Designing a minibinder against a gamma-butyrobetaine hydroxylase-like domain

The binder covers a patch of strands and loops where hydrophobic side chains lie among aspartates and exposed backbone. This surface belongs to the target, a gamma-butyrobetaine hydroxylase-like N-terminal domain-containing protein from Chloroflexota.

Target sequence: MSMTPQYSGNSAAPTQVDMTGTGVQITWDNGQVCTYPYRYLRLQCACAACVEEMTGRAILNVAQVPDDIIAADHLMVGKYAIQFLWTDGHDSGIYPYEMLLKLAVKDDAVICDDQS

Starting binder, 73 residues: NVYMSPRELMIFRKVLVDAVLFSQEVARENPGFSKRRVMQEGLSFLRRKLRENGLSKEQIEEAARKLASLFTN

The binder meets the target through helix 1, helix 3 and the loop that follows. All structures and outcomes here come from comparing computed models, and none is measured. Each step starts from the best design so far, and residues belong to the binder unless marked as the target's.

1. Problem: In helix 3, Leu70 rests against target Met19 and Ile70. Loop residue Thr72 shares a backbone hydrogen bond with target Gly21, and Glu29 in helix 1 has no steady target contact. True or false: Glu29Gln/Leu70His/Thr72Val is predicted to cost some binding. Solution: True, predicted binding is lost, and the changes are dropped. His70 keeps target Met19, trades target Ile70 for Ala72, and hydrogen-bonds to the backbone of target Gly21 and Ala72. Val72 keeps the backbone bond and Gln29 stays off the target. The new polar bonds may not repay the loss of leucine's packing, though no change is tested alone.

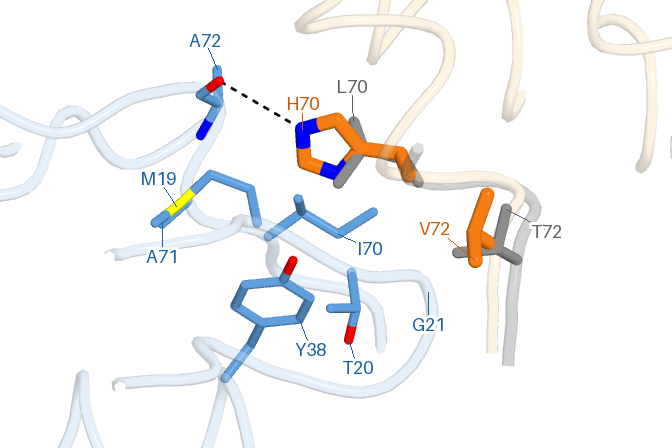
Leu70His/Thr72Val near target Met19, Gly21, Ile70 and Ala72, with old side chains gray, new ones orange and target residues blue. In every panel, a dashed line is a polar contact in that particular model; the description keeps to bonds found in a majority of the models.

2. Problem: Gln24 in helix 1 hydrogen-bonds to the backbone of target Asp68, and Leu70 lies against target Met19 and Ile70. Good or bad for predicted binding: Gln24Lys/Leu70Asn? Solution: Very bad, by prediction, so the starting design stays. The binder can no longer be placed reliably on the target. A small polar asparagine probably suits leucine's hydrophobic partners poorly, but Lys24 may share the blame.

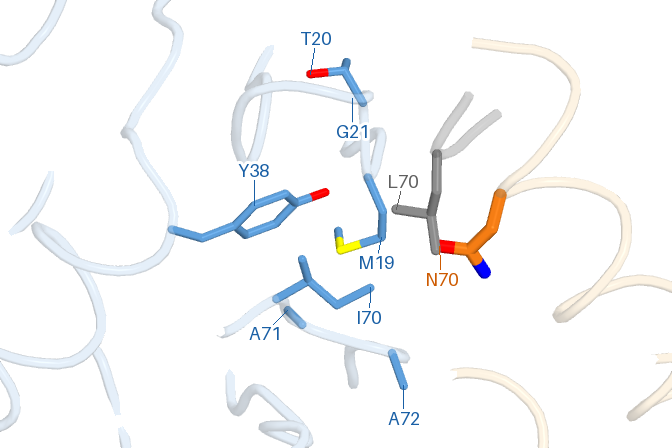
Leu70Asn near target Met19, Tyr38 and Ile70.

3. Problem: Val20 in helix 1 presses against target Ile70 and Thr87. With Val20Ala, is modelled binding tightened or loosened? Solution: Tightened, by the look of the model, and Ala20 is carried forward. Alanine only grazes target Ile70, Ala72 and Thr87, while binder Arg13 gains contact with target Leu75. The smaller side chain may let the rest of helix 1 settle more comfortably against the target.

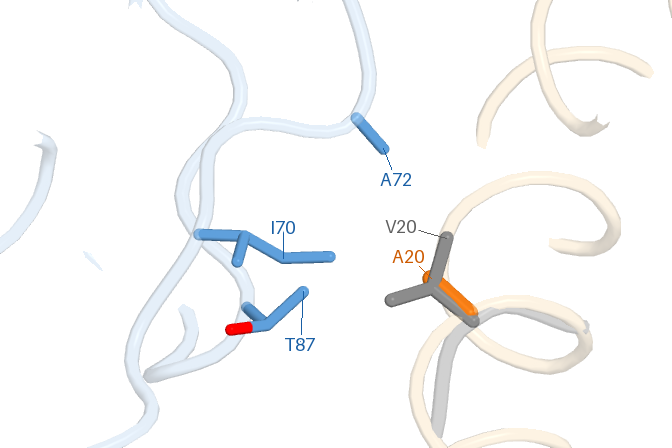
Val20Ala with target Ile70, Ala72 and Thr87.

4. Problem: Ser69 in helix 3 hydrogen-bonds to the backbone of target Met19, Thr72 pairs its backbone with target Gly21, and Arg7 in helix 1 has no lasting target contact. True or false: Arg7Lys/Ser69Lys/Thr72Glu is expected to weaken binding. Solution: True, computed binding falls, and the set is discarded. Lys69 touches target Asp18 and Thr20, forms a salt bridge with that aspartate, and bonds through its backbone to target Gly21. Glu72 keeps the loop's backbone bond, and Lys7 stays clear of the target. These contacts do not explain the loss.

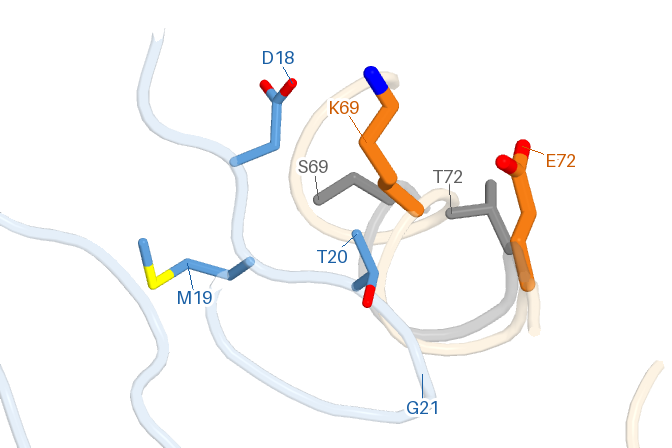
Ser69Lys/Thr72Glu with target Asp18, Met19, Thr20 and Gly21.

5. Problem: Leu67 in helix 3 has no steady target contact, while Ser69 and Thr72 bond to the backbone of target Met19 and Gly21, respectively. Good or bad for predicted binding: Leu67Phe/Ser69Lys/Thr72Glu? Solution: Good, in the model, and all three changes are kept. Lys69 packs and forms a salt bridge with target Asp18, and both Lys69 and Glu72 make backbone bonds to target Gly21. Val17 shifts from target Thr87 to Ala72, Leu16 leaves target Ala72, and Lys66 stops packing against target Asp73. Phe67 stays off the target but may adjust how the helices sit together. The contrast with step 4 suggests that Phe67 helps, that Lys7 hurts, or both.

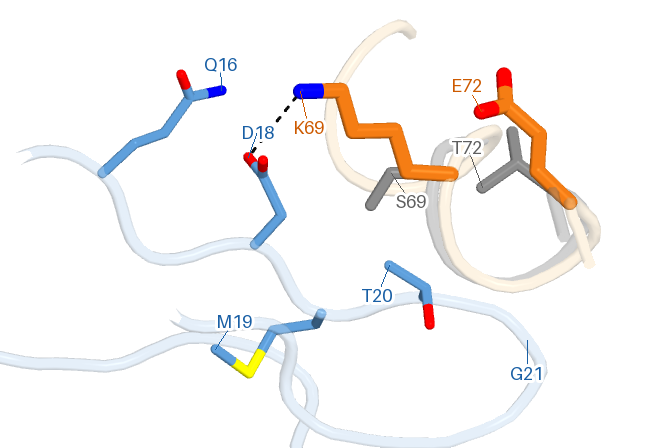
Ser69Lys/Thr72Glu with target Gln16, Asp18, Met19 and Gly21.

6. Problem: Leu16 in helix 1 now leans on target Asp73. With Leu16Val, is computed binding tightened or loosened? Solution: Greatly loosened, the prediction suggests, so Leu16 stays. Valine touches target Ala72 instead. Its shorter side chain apparently cannot reach the old partner, and its branching close to the backbone may also suit the helix less well.

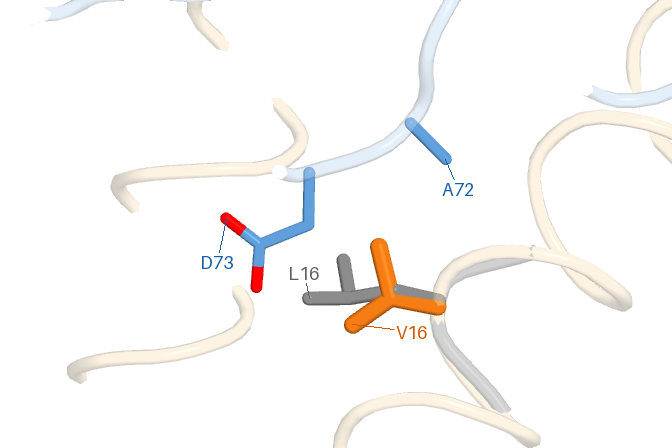
Leu16Val with target Ala72 and Asp73.

7. Problem: Arg13 in helix 1 lies across target Leu75 and Leu85, and Glu72 shares a backbone bond with target Gly21. True or false: Arg13Ala/Glu72Gln would cost the binder some predicted binding. Solution: True, the predicted loss is large, and neither change is kept. Ala13 only brushes target Leu85, whereas Gln72 preserves the backbone bond. Lys66 regains packing with target Asp73, and Leu70 adds a backbone bond to target Met19. The likelier cause, though not isolated, is the loss of arginine's long hydrocarbon stem, which can cover the target leucines.

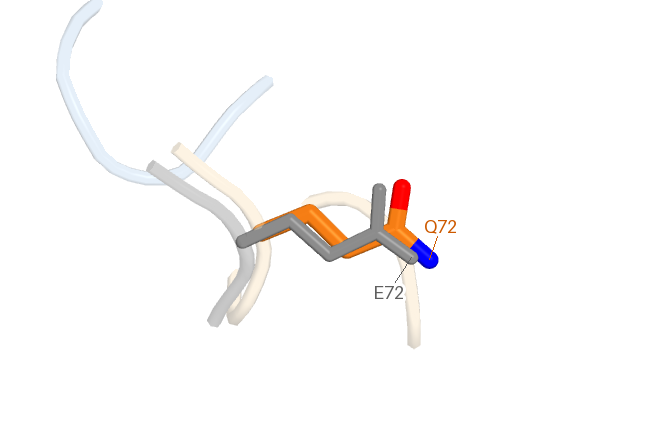
Glu72Gln, with no target residue near enough to be drawn.

8. Problem: Arg28 in helix 1 forms a salt bridge with target Asp68. Good or bad for modelled binding: Arg28His? Solution: Bad, as modelled, and Arg28 remains. His28 makes no lasting contact with the target. Histidine is shorter and mostly uncharged, so it probably lacks both the reach and the charge to hold the aspartate.

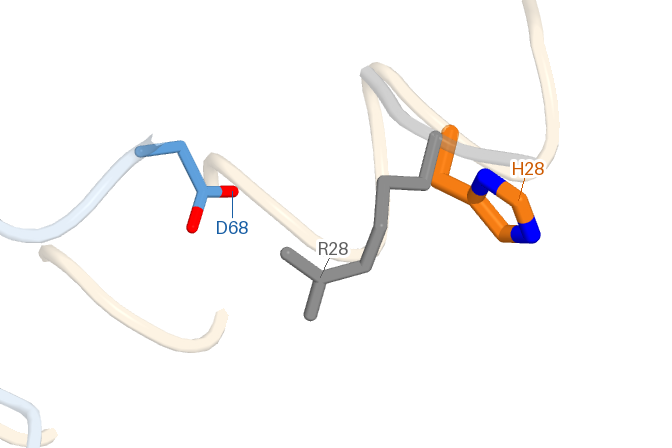
Arg28His with target Asp68.

9. Problem: Along helix 1, Arg13 covers target Leu75 and Leu85, Ala20 meets target Ile70, and Arg28 pairs with target Asp68. With Arg13Lys/Ala20Gly/Arg28Val, is predicted binding tightened or loosened? Solution: Much loosened, going by the model, and the best design so far stands. No dependable bound arrangement emerges, so the new contacts are unknown. Valine cannot form a salt bridge, glycine tends to destabilize helices, and lysine may pack differently from arginine. Any of these could contribute.

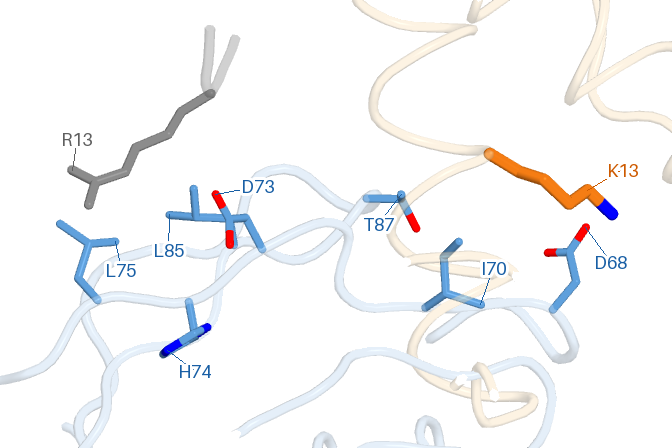
Arg13Lys, with the variant laid onto the earlier design's pose, near target Asp73, Leu75 and Leu85.

10. Problem: Leu21 in helix 1 sits against target Thr87, and Gln59 in helix 3 has no steady target contact. True or false: Leu21Gln/Gln59Asn is expected to cost some binding. Solution: False; the binder gains predicted binding, and both changes are carried forward. Gln21 still packs against target Thr87 and now hydrogen-bonds to its backbone, while Asn59 stays off the target. An amide that satisfies exposed backbone without giving up packing is the likely benefit, although Asn59 may play a part.

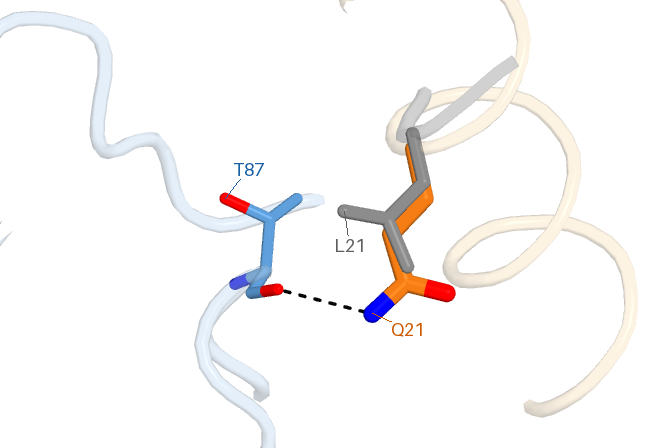
Leu21Gln with target Thr87.

11. Problem: Gln21 both touches target Thr87 and bonds to its backbone. Good or bad for computed binding: Gln21Phe? Solution: Very bad, by this prediction, so Gln21 stays. The ring makes only glancing contact with target Thr87 and cannot supply the hydrogen bond. Together with the earlier leucine, this suggests that a polar partner suits the site better than hydrophobic bulk.

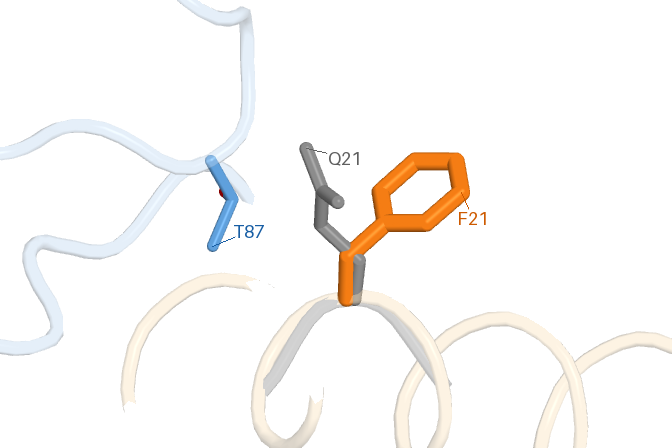
Gln21Phe with target Thr87.

12. Problem: Val17 in helix 1 nestles against target Ala72 and Leu85. Gln24 bonds to the backbone of target Asp68 and both touches and bonds to target Thr87, while Leu70 contacts target Met19 and Ile70. With Val17Glu/Gln24Asp/Leu70Tyr, is modelled binding tightened or loosened? Solution: Sharply loosened in the model, and all three changes are dropped. The binder's position becomes uncertain. Glu17 would bring charge to a hydrophobic spot, Asp24 could repel target Asp68, and Tyr70 may be too large, but their effects cannot be separated.

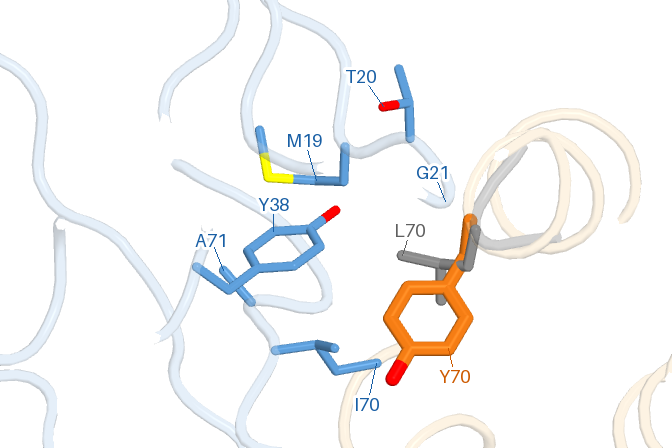
Leu70Tyr, with the variant laid onto the earlier design's pose, near target Met19, Tyr38 and Ile70.

13. Problem: Ala20 now lightly touches target Ile70, Ala72 and Thr87, and binder Leu70 spans target Met19 and Ile70. True or false: Ala20Met/Leu70Val is predicted to weaken binding. Solution: True, much of the predicted binding is lost, and the pair is discarded. Met20 packs against target Ile70 and Ala72, while Val70 retains only target Met19. Methionine may bring back the crowding that alanine seems to relieve in step 3, and valine may be too short to replace leucine.

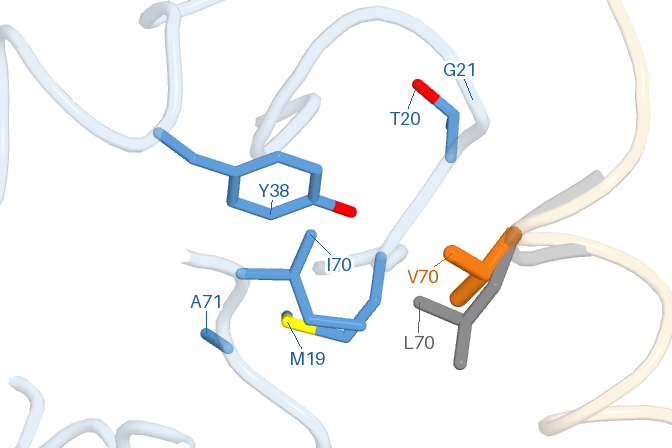
Leu70Val near target Met19, Tyr38 and Ile70.

14. Problem: Lys69 lies against target Asp18, forms a salt bridge with it, and shares a backbone bond with target Gly21. Good or bad for predicted binding: Lys69Gln? Solution: Neither good nor bad; predicted binding is about the same, and Lys69 stays. Glutamine loses the salt bridge but keeps the packing and the backbone bond. The charge pairing therefore seems to add little here, perhaps because water competes for it.

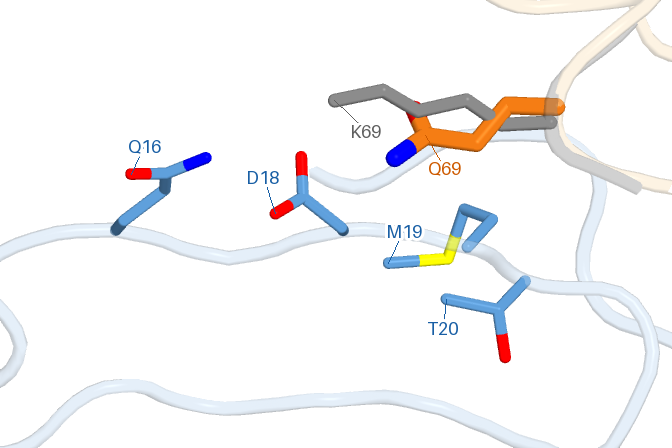
Lys69Gln with target Gln16, Asp18, Met19 and Thr20.

15. Problem: Lys69 still meets target Asp18 through its side chain and target Gly21 through its backbone. With Lys69Gly, is computed binding tightened or loosened? Solution: Loosened, it appears from the model, so the change is dropped. Only the backbone bond survives. Since uncharged glutamine is tolerated, the loss probably reflects missing packing against target Asp18, a floppier end to helix 3, or both.

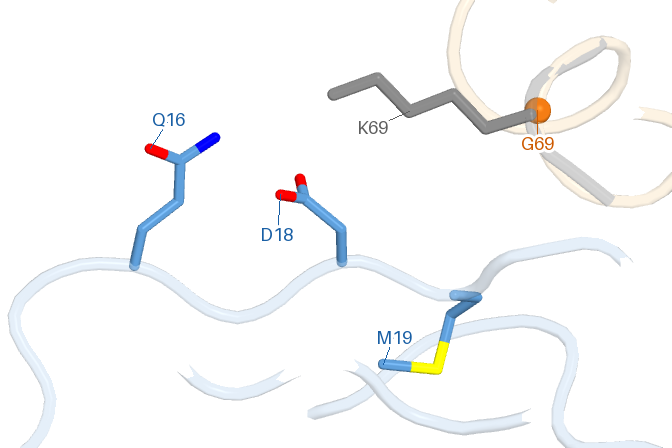
Lys69Gly with target Gln16, Asp18 and Met19.

16. Problem: Arg28 holds its salt bridge with target Asp68. True or false: Arg28Ile would cost some modelled binding. Solution: True, modelled binding falls, and Arg28 is retained. Isoleucine scarcely reaches the aspartate and offers it no charge. As with histidine, the result points to the value of a long, positive side chain here.

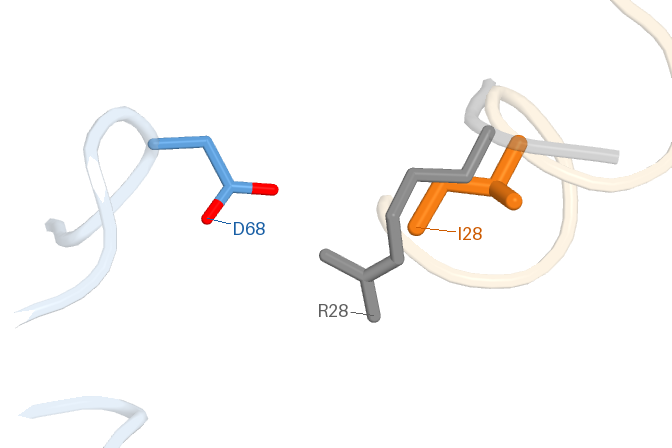
Arg28Ile with target Asp68.

The best design overall comes from step 10. It carries Val20Ala/Leu21Gln/Gln59Asn/Leu67Phe/Ser69Lys/Thr72Glu and is predicted to bind far better than the start, with a confidently modelled interface.

Final sequence: NVYMSPRELMIFRKVLVDAAQFSQEVARENPGFSKRRVMQEGLSFLRRKLRENGLSKENIEEAARKFAKLFEN

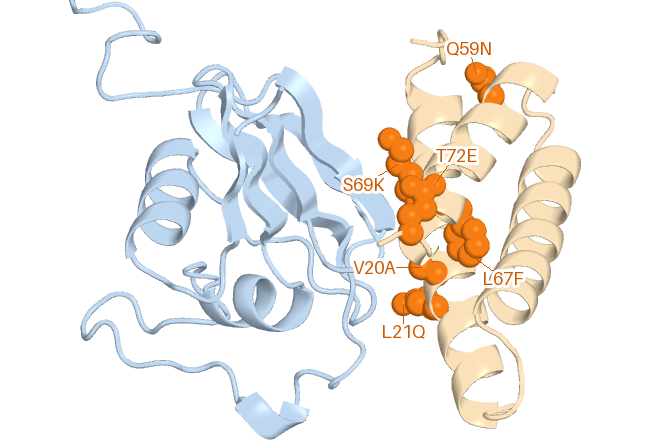
The whole final complex, with the target pale blue, the binder pale orange and side chains that differ from the start as orange spheres.

The predictions favor a binder whose hydrophobic contacts are closely matched in size. Leu70 covers target Met19 and Ile70, Val17 meets target Ala72 and Leu85, and the long Arg13 lies over target Leu75 and Leu85. Position 16 does better with leucine's reach toward target Asp73, and position 20 with a small alanine.

Around this packing, the models favor glutamines at 21 and 24 to hydrogen-bond with the target loops at Thr87 and Asp68, and arginine at 28 to pair with that aspartate. Position 69 accepts lysine or glutamine against target Asp18. The salt bridge from Lys66 to target Asp73 and the backbone bonds from positions 69 and 72 to target Gly21 complete the interface, though their worth is not tested separately.

The predictions argue against valine at 16, phenylalanine at 21, glycine at 69 and giving up the salt bridge at 28. Less certainly, because these changes come only in combinations, they also discourage trimming Arg13, putting charge at 17 or 24, using glycine or methionine at 20, and replacing Leu70 with a polar, aromatic or shorter side chain.